# Nanobody variants against a Streblomastix strix PUB domain-containing protein

Target, the PUB domain-containing protein: METEQEIQDAARTIISFTDSQANKKERRQNEQPESESADSLIEITAYLEDLRDKIRNNNAIKQMIKNQNLLRPLASLTIFKLGNHSNQEVDRLRFNVRSNSRWCLRWIQEYGDAQEFADLVNVEYGKVICISLSTAGGIGEEDDEEIFNVLYRISYFLRELHKDRNHYQPSFQPLPLHVRKTEEQIEEEGAIEEVEAQLNNYGPQYQEVKFLANKARAEILNHFINRRRI

Starting nanobody, numbered sequentially: EVQLVESGGGLVQPGGSLTLSCAASGFTISRYVMAWYRQAPGKKRELVAGIVYGIGIFYMDSVKGRFTISRDNAKNSVYLQMNSLRAEDTAVYYCAARSGSDDYRYDYWGQGTLVTVSS

Here is the predicted structure of the unmutated complex.
């Protein structure tokens, strides 16, 4: 009851914020400094952090996320202002929005059944997390940890859509229609190029990053991996 | 109460073989990235090999073809088969575990097992 009210409050705030950002793009000649104030970014981040922790620790939260239509707003926030530079403090606050939104979806993926995976496909989760690998702006806006996490998530997402789940999670059969849709979504707007760029990542764990980037690329380019009858 | 316990280290001649074992307790390795690191005297700890649940296995370049990482989920254990050992492989070998979803830093480390490759 207290938790359900907290999720409803978070949903109203997050949805209002994402709707405001969409409208702002249509009204570019208006100067609206308060539409993305530091205070609003801090407030949104606080809601996202709390939501992230709740999703990780309580399976019932996933149903509340669905009931509040939060999946699409969360997906859109994973690329919030990606590649747009301002000052260092605003860039850090924007990064916090992206990172916490991705972690919310990360936990939904981790513990999801077939329906949660289908829901993630419907909000174009695979496409938006591949786009979040972008290093536009030249300074490596996402740090190595975020890049690493995204590569791991997309490789795992595609693998689980293609194959049986593990014994620890709710198991489900392959979802071939959703696999195909995810591959098409990722191929849009050159998302595969964002994955391929990570083959040249020279961060501290570059061998694992290259390995994950190669696996993700192979999964994206491989339309039907299961070529044999079981 | 999480523990990683390595075993199987020892003295071996160049060209020889050893198998390292890492027994995990307090968590289930099936959902973790499991890795072997090593640290030679006076050098920084370096990644040797890793196994990413459901995705695959990776190695550092100098050990490819000589070392094989594997795991047995039923025994909650990870292994490193080391063949064609060289003096440069002398180091303390550490087992490490990371949840793949939190960050790329390893959360759990063993105490290490010494491998000495010497005539």

All structures and binding outcomes described here were computed, not measured.

## CDR2 and CDR3 contacts with the target helices

In trial 1, Tyr53Gln/Tyr106Gly scored far below the starting design, the initial baseline. CDR2 Tyr53 had rested against target Tyr156, while CDR3 Tyr106 only grazed target Gln205 and Glu208. With both rings removed, no reliable binding mode was predicted.

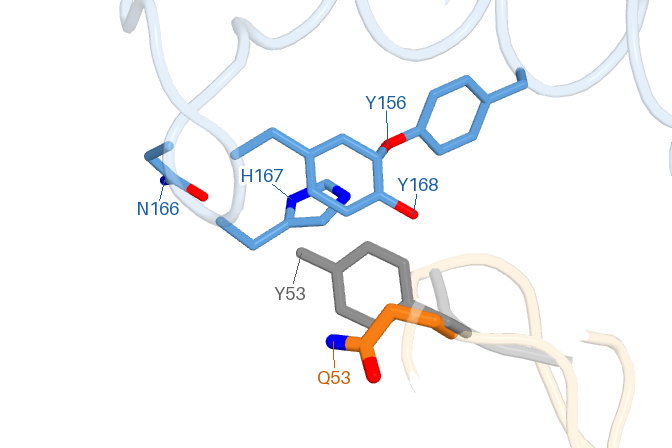
Tyr53Gln near target Tyr156 and Tyr168, with the old side chain gray, the new one orange and target residues blue. Dashes in these pictures mark polar contacts in a single prediction; some don't hold up in repeat predictions, and the text doesn't count them.

Trial 2, Phe58Lys/Arg98Ile, gave a large predicted loss. CDR2 Phe58 had lain against target Glu208 and Phe211, and CDR3 Arg98 against target Phe148, with a salt bridge to Glu208. The variant could not be placed confidently, plausibly because it lacked both the ring and that charge pair.

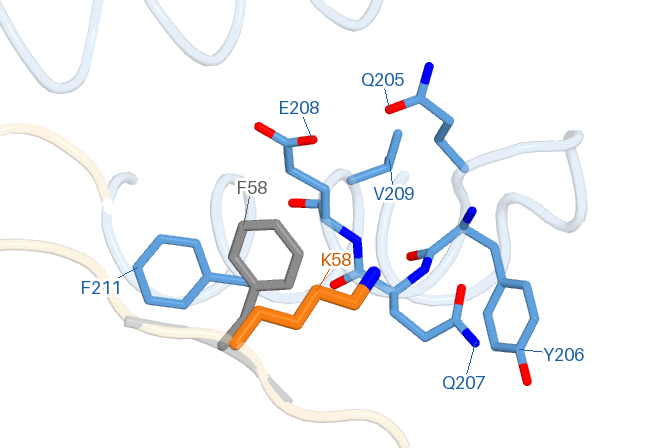
Phe58Lys, overlaid on the baseline pose, near target Glu208 and Phe211.

Tyr53Phe/Arg98Leu made a much poorer predicted binder in trial 3. Binder position 53 lost only a hydroxyl, whereas Leu98 could not form a salt bridge with target Glu208. The latter seemed the likelier cause, although the pose was uncertain.

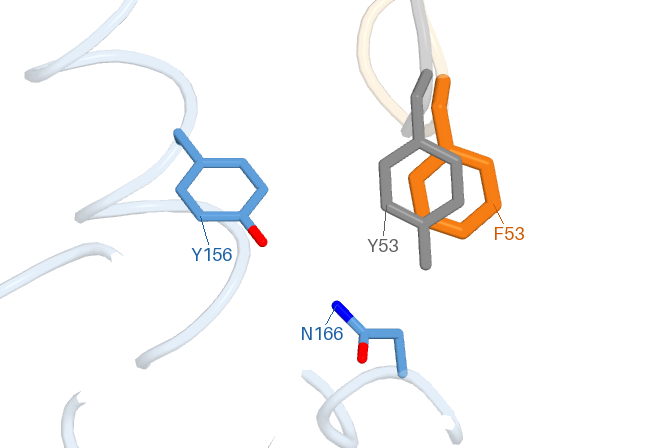
Tyr53Phe, overlaid on the baseline pose, near target Tyr156 and Asn166.

In trial 4, Ser101Trp/Tyr104Ser scored far below the baseline. In CDR3, Ser101 had hydrogen-bonded to target Arg106, and Tyr104 had spanned target Asp144, Glu145, Phe148 and Gln205. No dependable pose emerged; added bulk, lost aromatic surface or both could have been responsible.

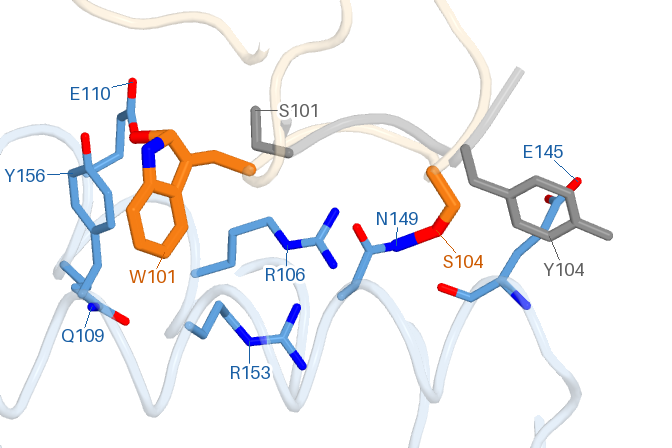
Ser101Trp/Tyr104Ser near target Arg106, Glu110 and Glu145.

## CDR3 and its neighbouring loops

Trial 5, Val33Ser/Asp103Gly, produced a predicted gain and became the baseline. CDR1 position 33 lost its marginal contacts. CDR3 Asp103 had brushed target Trp103, and glycine also lightly reached target Arg106, Phe148 and Asn149. Binder Tyr53 gained a backbone hydrogen bond with target Tyr152. A flexible, uncharged residue may have helped CDR3 settle, but neither substitution was tested alone.

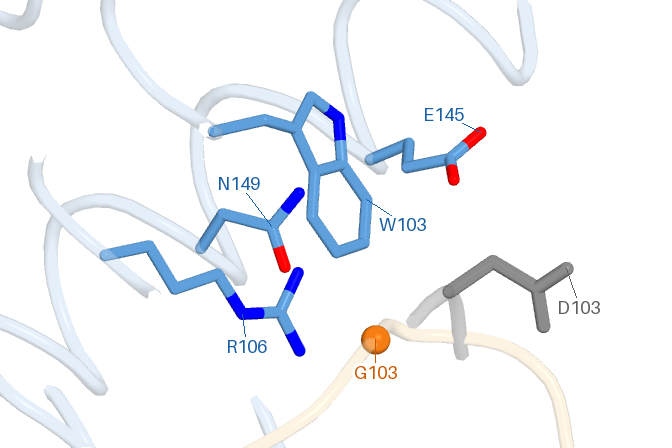
Asp103Gly near target Trp103, Arg106, Glu145 and Asn149.

Gly100Asp/Gly103Pro scored below the new baseline in trial 6. CDR3 Asp100 exchanged glycine's faint contact with target Tyr152 for a salt bridge to target Arg56 and packing against Trp107, while binder Pro103 met target Trp103 and Asn149. However, binder Asp102 came close to target Glu145. That repulsion, or proline's rigidity, may have outweighed the additions.

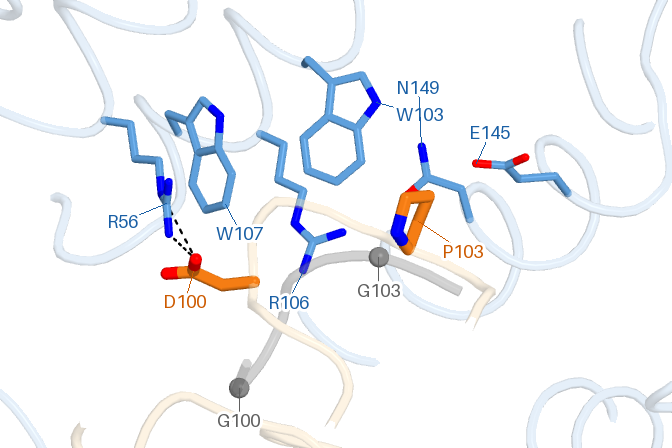
Gly100Asp/Gly103Pro near target Arg56, Trp103, Trp107 and Asn149.

In trial 7, Val52Thr/Ser101Gly brought a large predicted loss. CDR2 Val52 had nestled against target Tyr152, Glu208 and Phe211, and binder Ser101 had hydrogen bonds with target Arg106, Glu110 and Arg153. The variant's placement was unreliable, but a polar threonine might have suited those aromatic neighbours poorly.

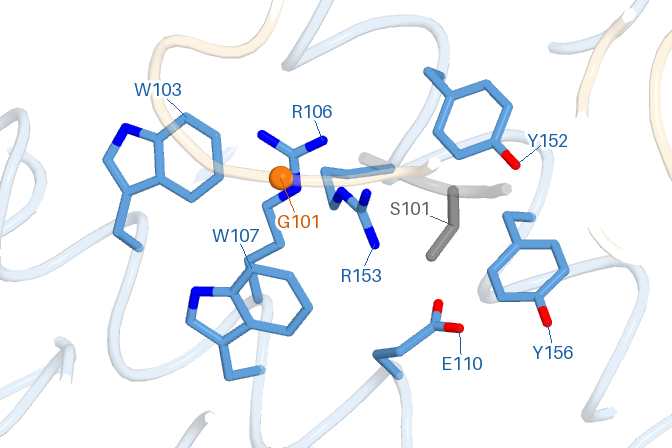
Ser101Gly, overlaid on the baseline pose, near target Arg106, Glu110 and Arg153.

Trial 8, Ile57Met/Asp102Thr, yielded a better predicted binder and was carried forward. CDR2 position 57 only skimmed target Phe211 with either side chain. CDR3 Thr102 stayed against target Trp107 but lacked aspartate's salt bridge to target Arg56. These contacts did not explain the gain.

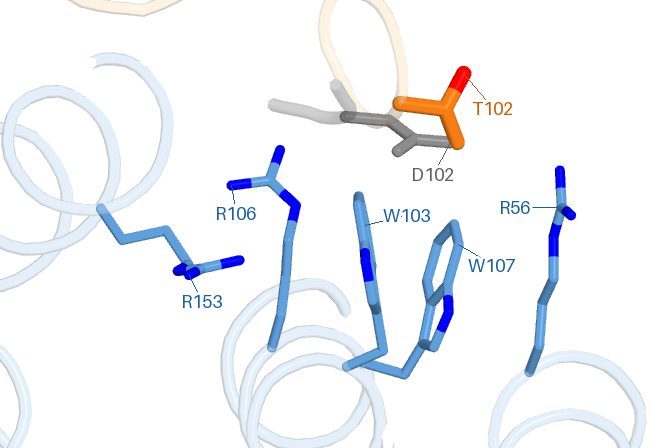
Asp102Thr near target Arg56 and Trp107.

Ile55Trp/Ser101Gln scored far below this baseline in trial 9. CDR2 Ile55 had fitted among target Tyr152, Ser155, Tyr156, Phe211, Leu212 and Lys215; tryptophan left Tyr152 and reached target Arg159 and Glu219. Binder Gln101 left target Trp107 and hydrogen-bonded to target Glu160. The pose shifted, perhaps to accommodate the bulk, costing binder Val52 its contact with target Tyr152 and binder Tyr104 its backbone hydrogen bond with target Gln205.

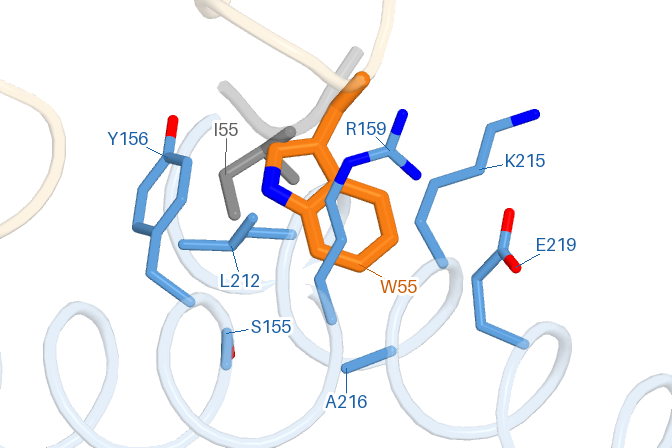
Ile55Trp near target Tyr156, Arg159, Leu212 and Glu219.

In trial 10, Arg98Lys/Gly100Phe made a much poorer predicted binder. Lys98 preserved the salt bridge to target Glu208 but not the contact with target Phe148. Binder Phe100 leaned on target Arg56 and Trp107, losing glycine's backbone hydrogen bond with target Tyr152. A new hydrogen bond between binder Ser101 and target Glu110 apparently did not compensate.

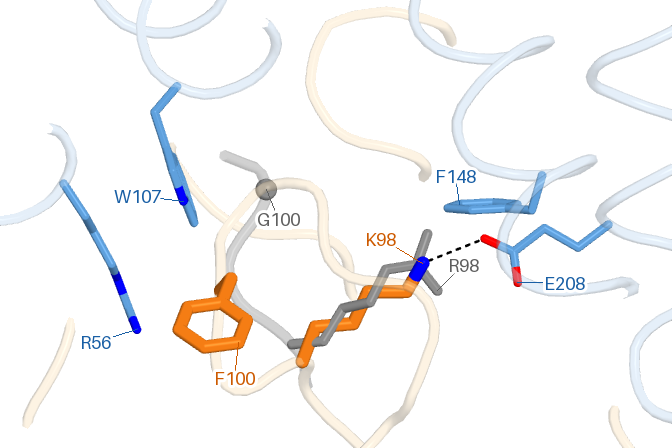
Arg98Lys/Gly100Phe near target Arg56, Trp107, Phe148 and Glu208, with the old binder overlaid on the new pose.

Trial 11, Ser101Gly/Thr102Asp, scored above the baseline and replaced it. Both positions left target Trp107. Gly101 made only light contacts, while the restored Asp102 lay against target Trp103 and Tyr152 and formed a salt bridge with target Arg153. Binder Gly100 lost its backbone hydrogen bond, but binder Tyr37, Gly103 and Arg105 gained polar interactions with target Gln205, Asn149 and Glu145, respectively. Glycine may have let CDR3 rearrange, which would point to Val52Thr as the likelier problem in trial 7.

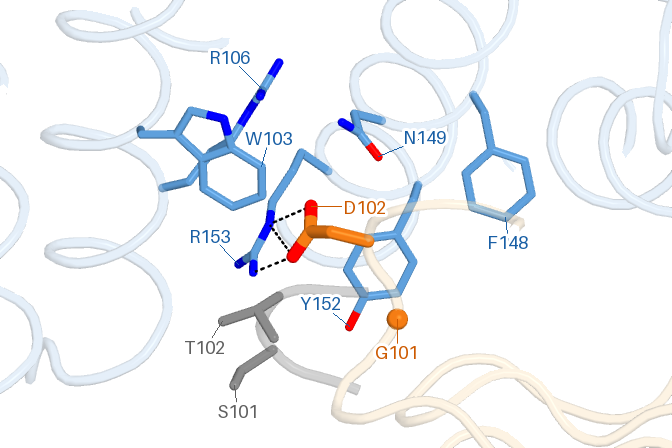
Ser101Gly/Thr102Asp near target Trp103, Tyr152 and Arg153, with the old binder overlaid on the new pose.

## The surface around target Phe211 and Gln205

Gly56Ile/Phe58Tyr, both in CDR2, gave a large predicted loss in trial 12. Gly56 had grazed target Phe211, and binder Phe58 had covered target Glu208 and Phe211. Without a trustworthy pose, possible strain from replacing glycine could not be distinguished from a poorly accommodated hydroxyl.

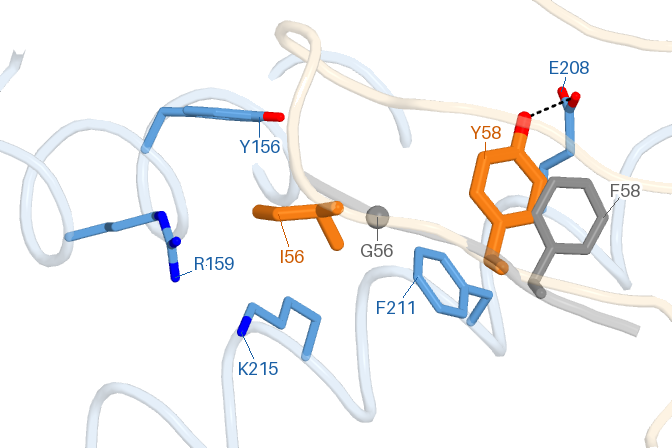
Gly56Ile/Phe58Tyr near target Glu208, Phe211 and Lys215.

In trial 13, Ile55Phe/Arg98Leu scored far below the baseline. A ring replaced the isoleucine lodged between target Tyr156 and Phe211, and leucine removed the charge paired with target Glu208. Either could have accounted for the absence of a well-defined pose.

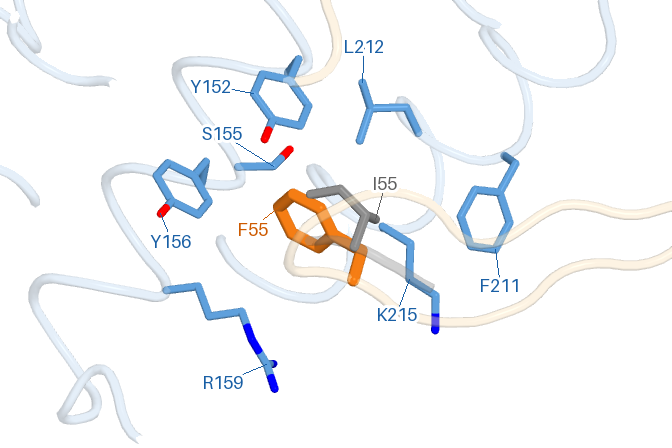
Ile55Phe near target Tyr152, Tyr156, Phe211 and Leu212.

Trial 14, Val52Ile/Tyr104Lys, yielded a poorer predicted binder. Ile52 kept valine's partners and added target Leu212, and binder Met60 met target Gln207. Of tyrosine's broad footprint, however, binder Lys104 retained only target Phe148, and both it and framework Tyr37 lacked the former hydrogen bonds to target Gln205. Those losses probably dominated.

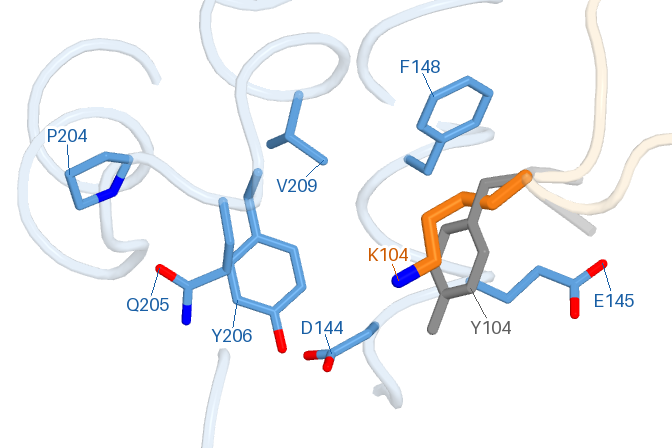
Tyr104Lys near target Asp144, Glu145, Phe148 and Gln205.

## The surface around target Phe148 and Trp103

Arg98Lys/Gly103Leu led to a large predicted loss in trial 15. Lysine again held target Glu208 without reaching Phe148, suggesting that charge alone was insufficient. Binder Leu103 traded a backbone hydrogen bond with target Asn149 for contact with target Trp103. CDR1 Arg31 lost its salt bridge to target Glu110 and rested on target Tyr111.

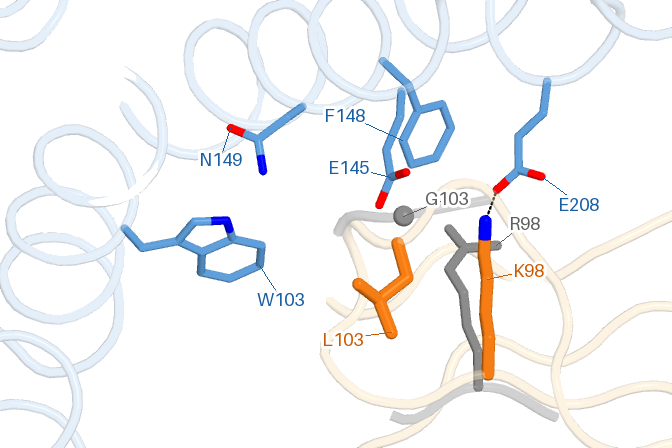
Arg98Lys/Gly103Leu near target Trp103, Phe148, Asn149 and Glu208.

In trial 16, Arg98Ile/Asp102Arg scored far below the baseline. The substitutions removed the salt-bridge partners of target Glu208 and Arg153, and binder Arg102 may have repelled the latter. No reliable complex was predicted.

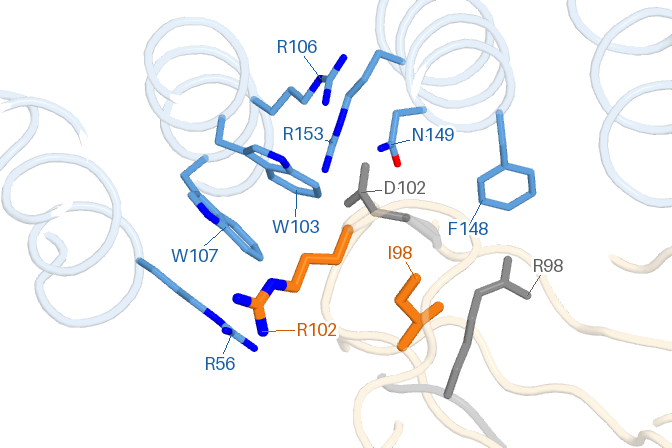
Arg98Ile/Asp102Arg near target Trp103, Phe148 and Arg153.

## The whole interface

The trial 11 variant ranked highest, scoring far above the start with a moderately confident predicted interface. It carried Val33Ser/Ile57Met/Ser101Gly/Asp103Gly, position 102 having returned to aspartate.

Final nanobody: EVQLVESGGGLVQPGGSLTLSCAASGFTISRYSMAWYRQAPGKKRELVAGIVYGIGMFYMDSVKGRFTISRDNAKNSVYLQMNSLRAEDTAVYYCAARSGGDGYRYDYWGQGTLVTVSS

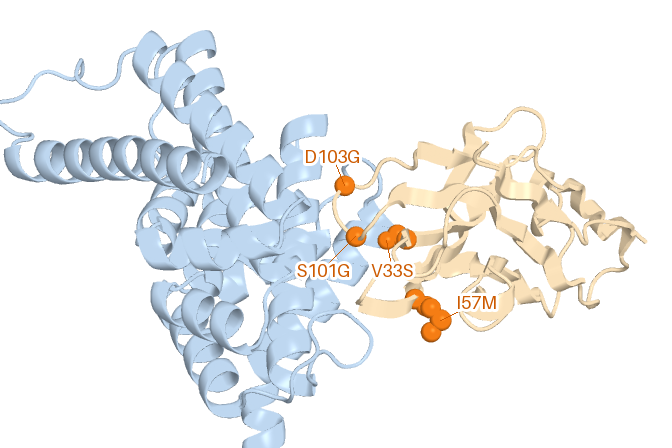
The final complex, with the target pale blue, the binder pale orange and side chains differing from the start as orange spheres.

The predictions favored a hydrophobic CDR2, with aliphatic Val52 and Ile55 and aromatic Phe58 around target Phe211, and Tyr53 hydrogen-bonding to target Glu110 and Tyr152. In CDR3, they favored Arg98 engaging both target Phe148 and Glu208, and a broad Tyr104 ring between target Phe148 and Gln205. Glycines at binder positions 100, 101 and 103 probably helped present acidic Asp102 to target Arg153, while binder Arg31 complemented target Glu110, and binder Arg105 target Glu141 and Glu145.

Because substitutions came in pairs, individual preferences remained inferences. The predictions argued against replacing binder Arg98, even with lysine, and against removing the rings at 53, 58 or 104. They also disfavored polarity at 52, aromatic bulk at 55, larger residues at 56, 100, 101 or 103, and positive charge at 102.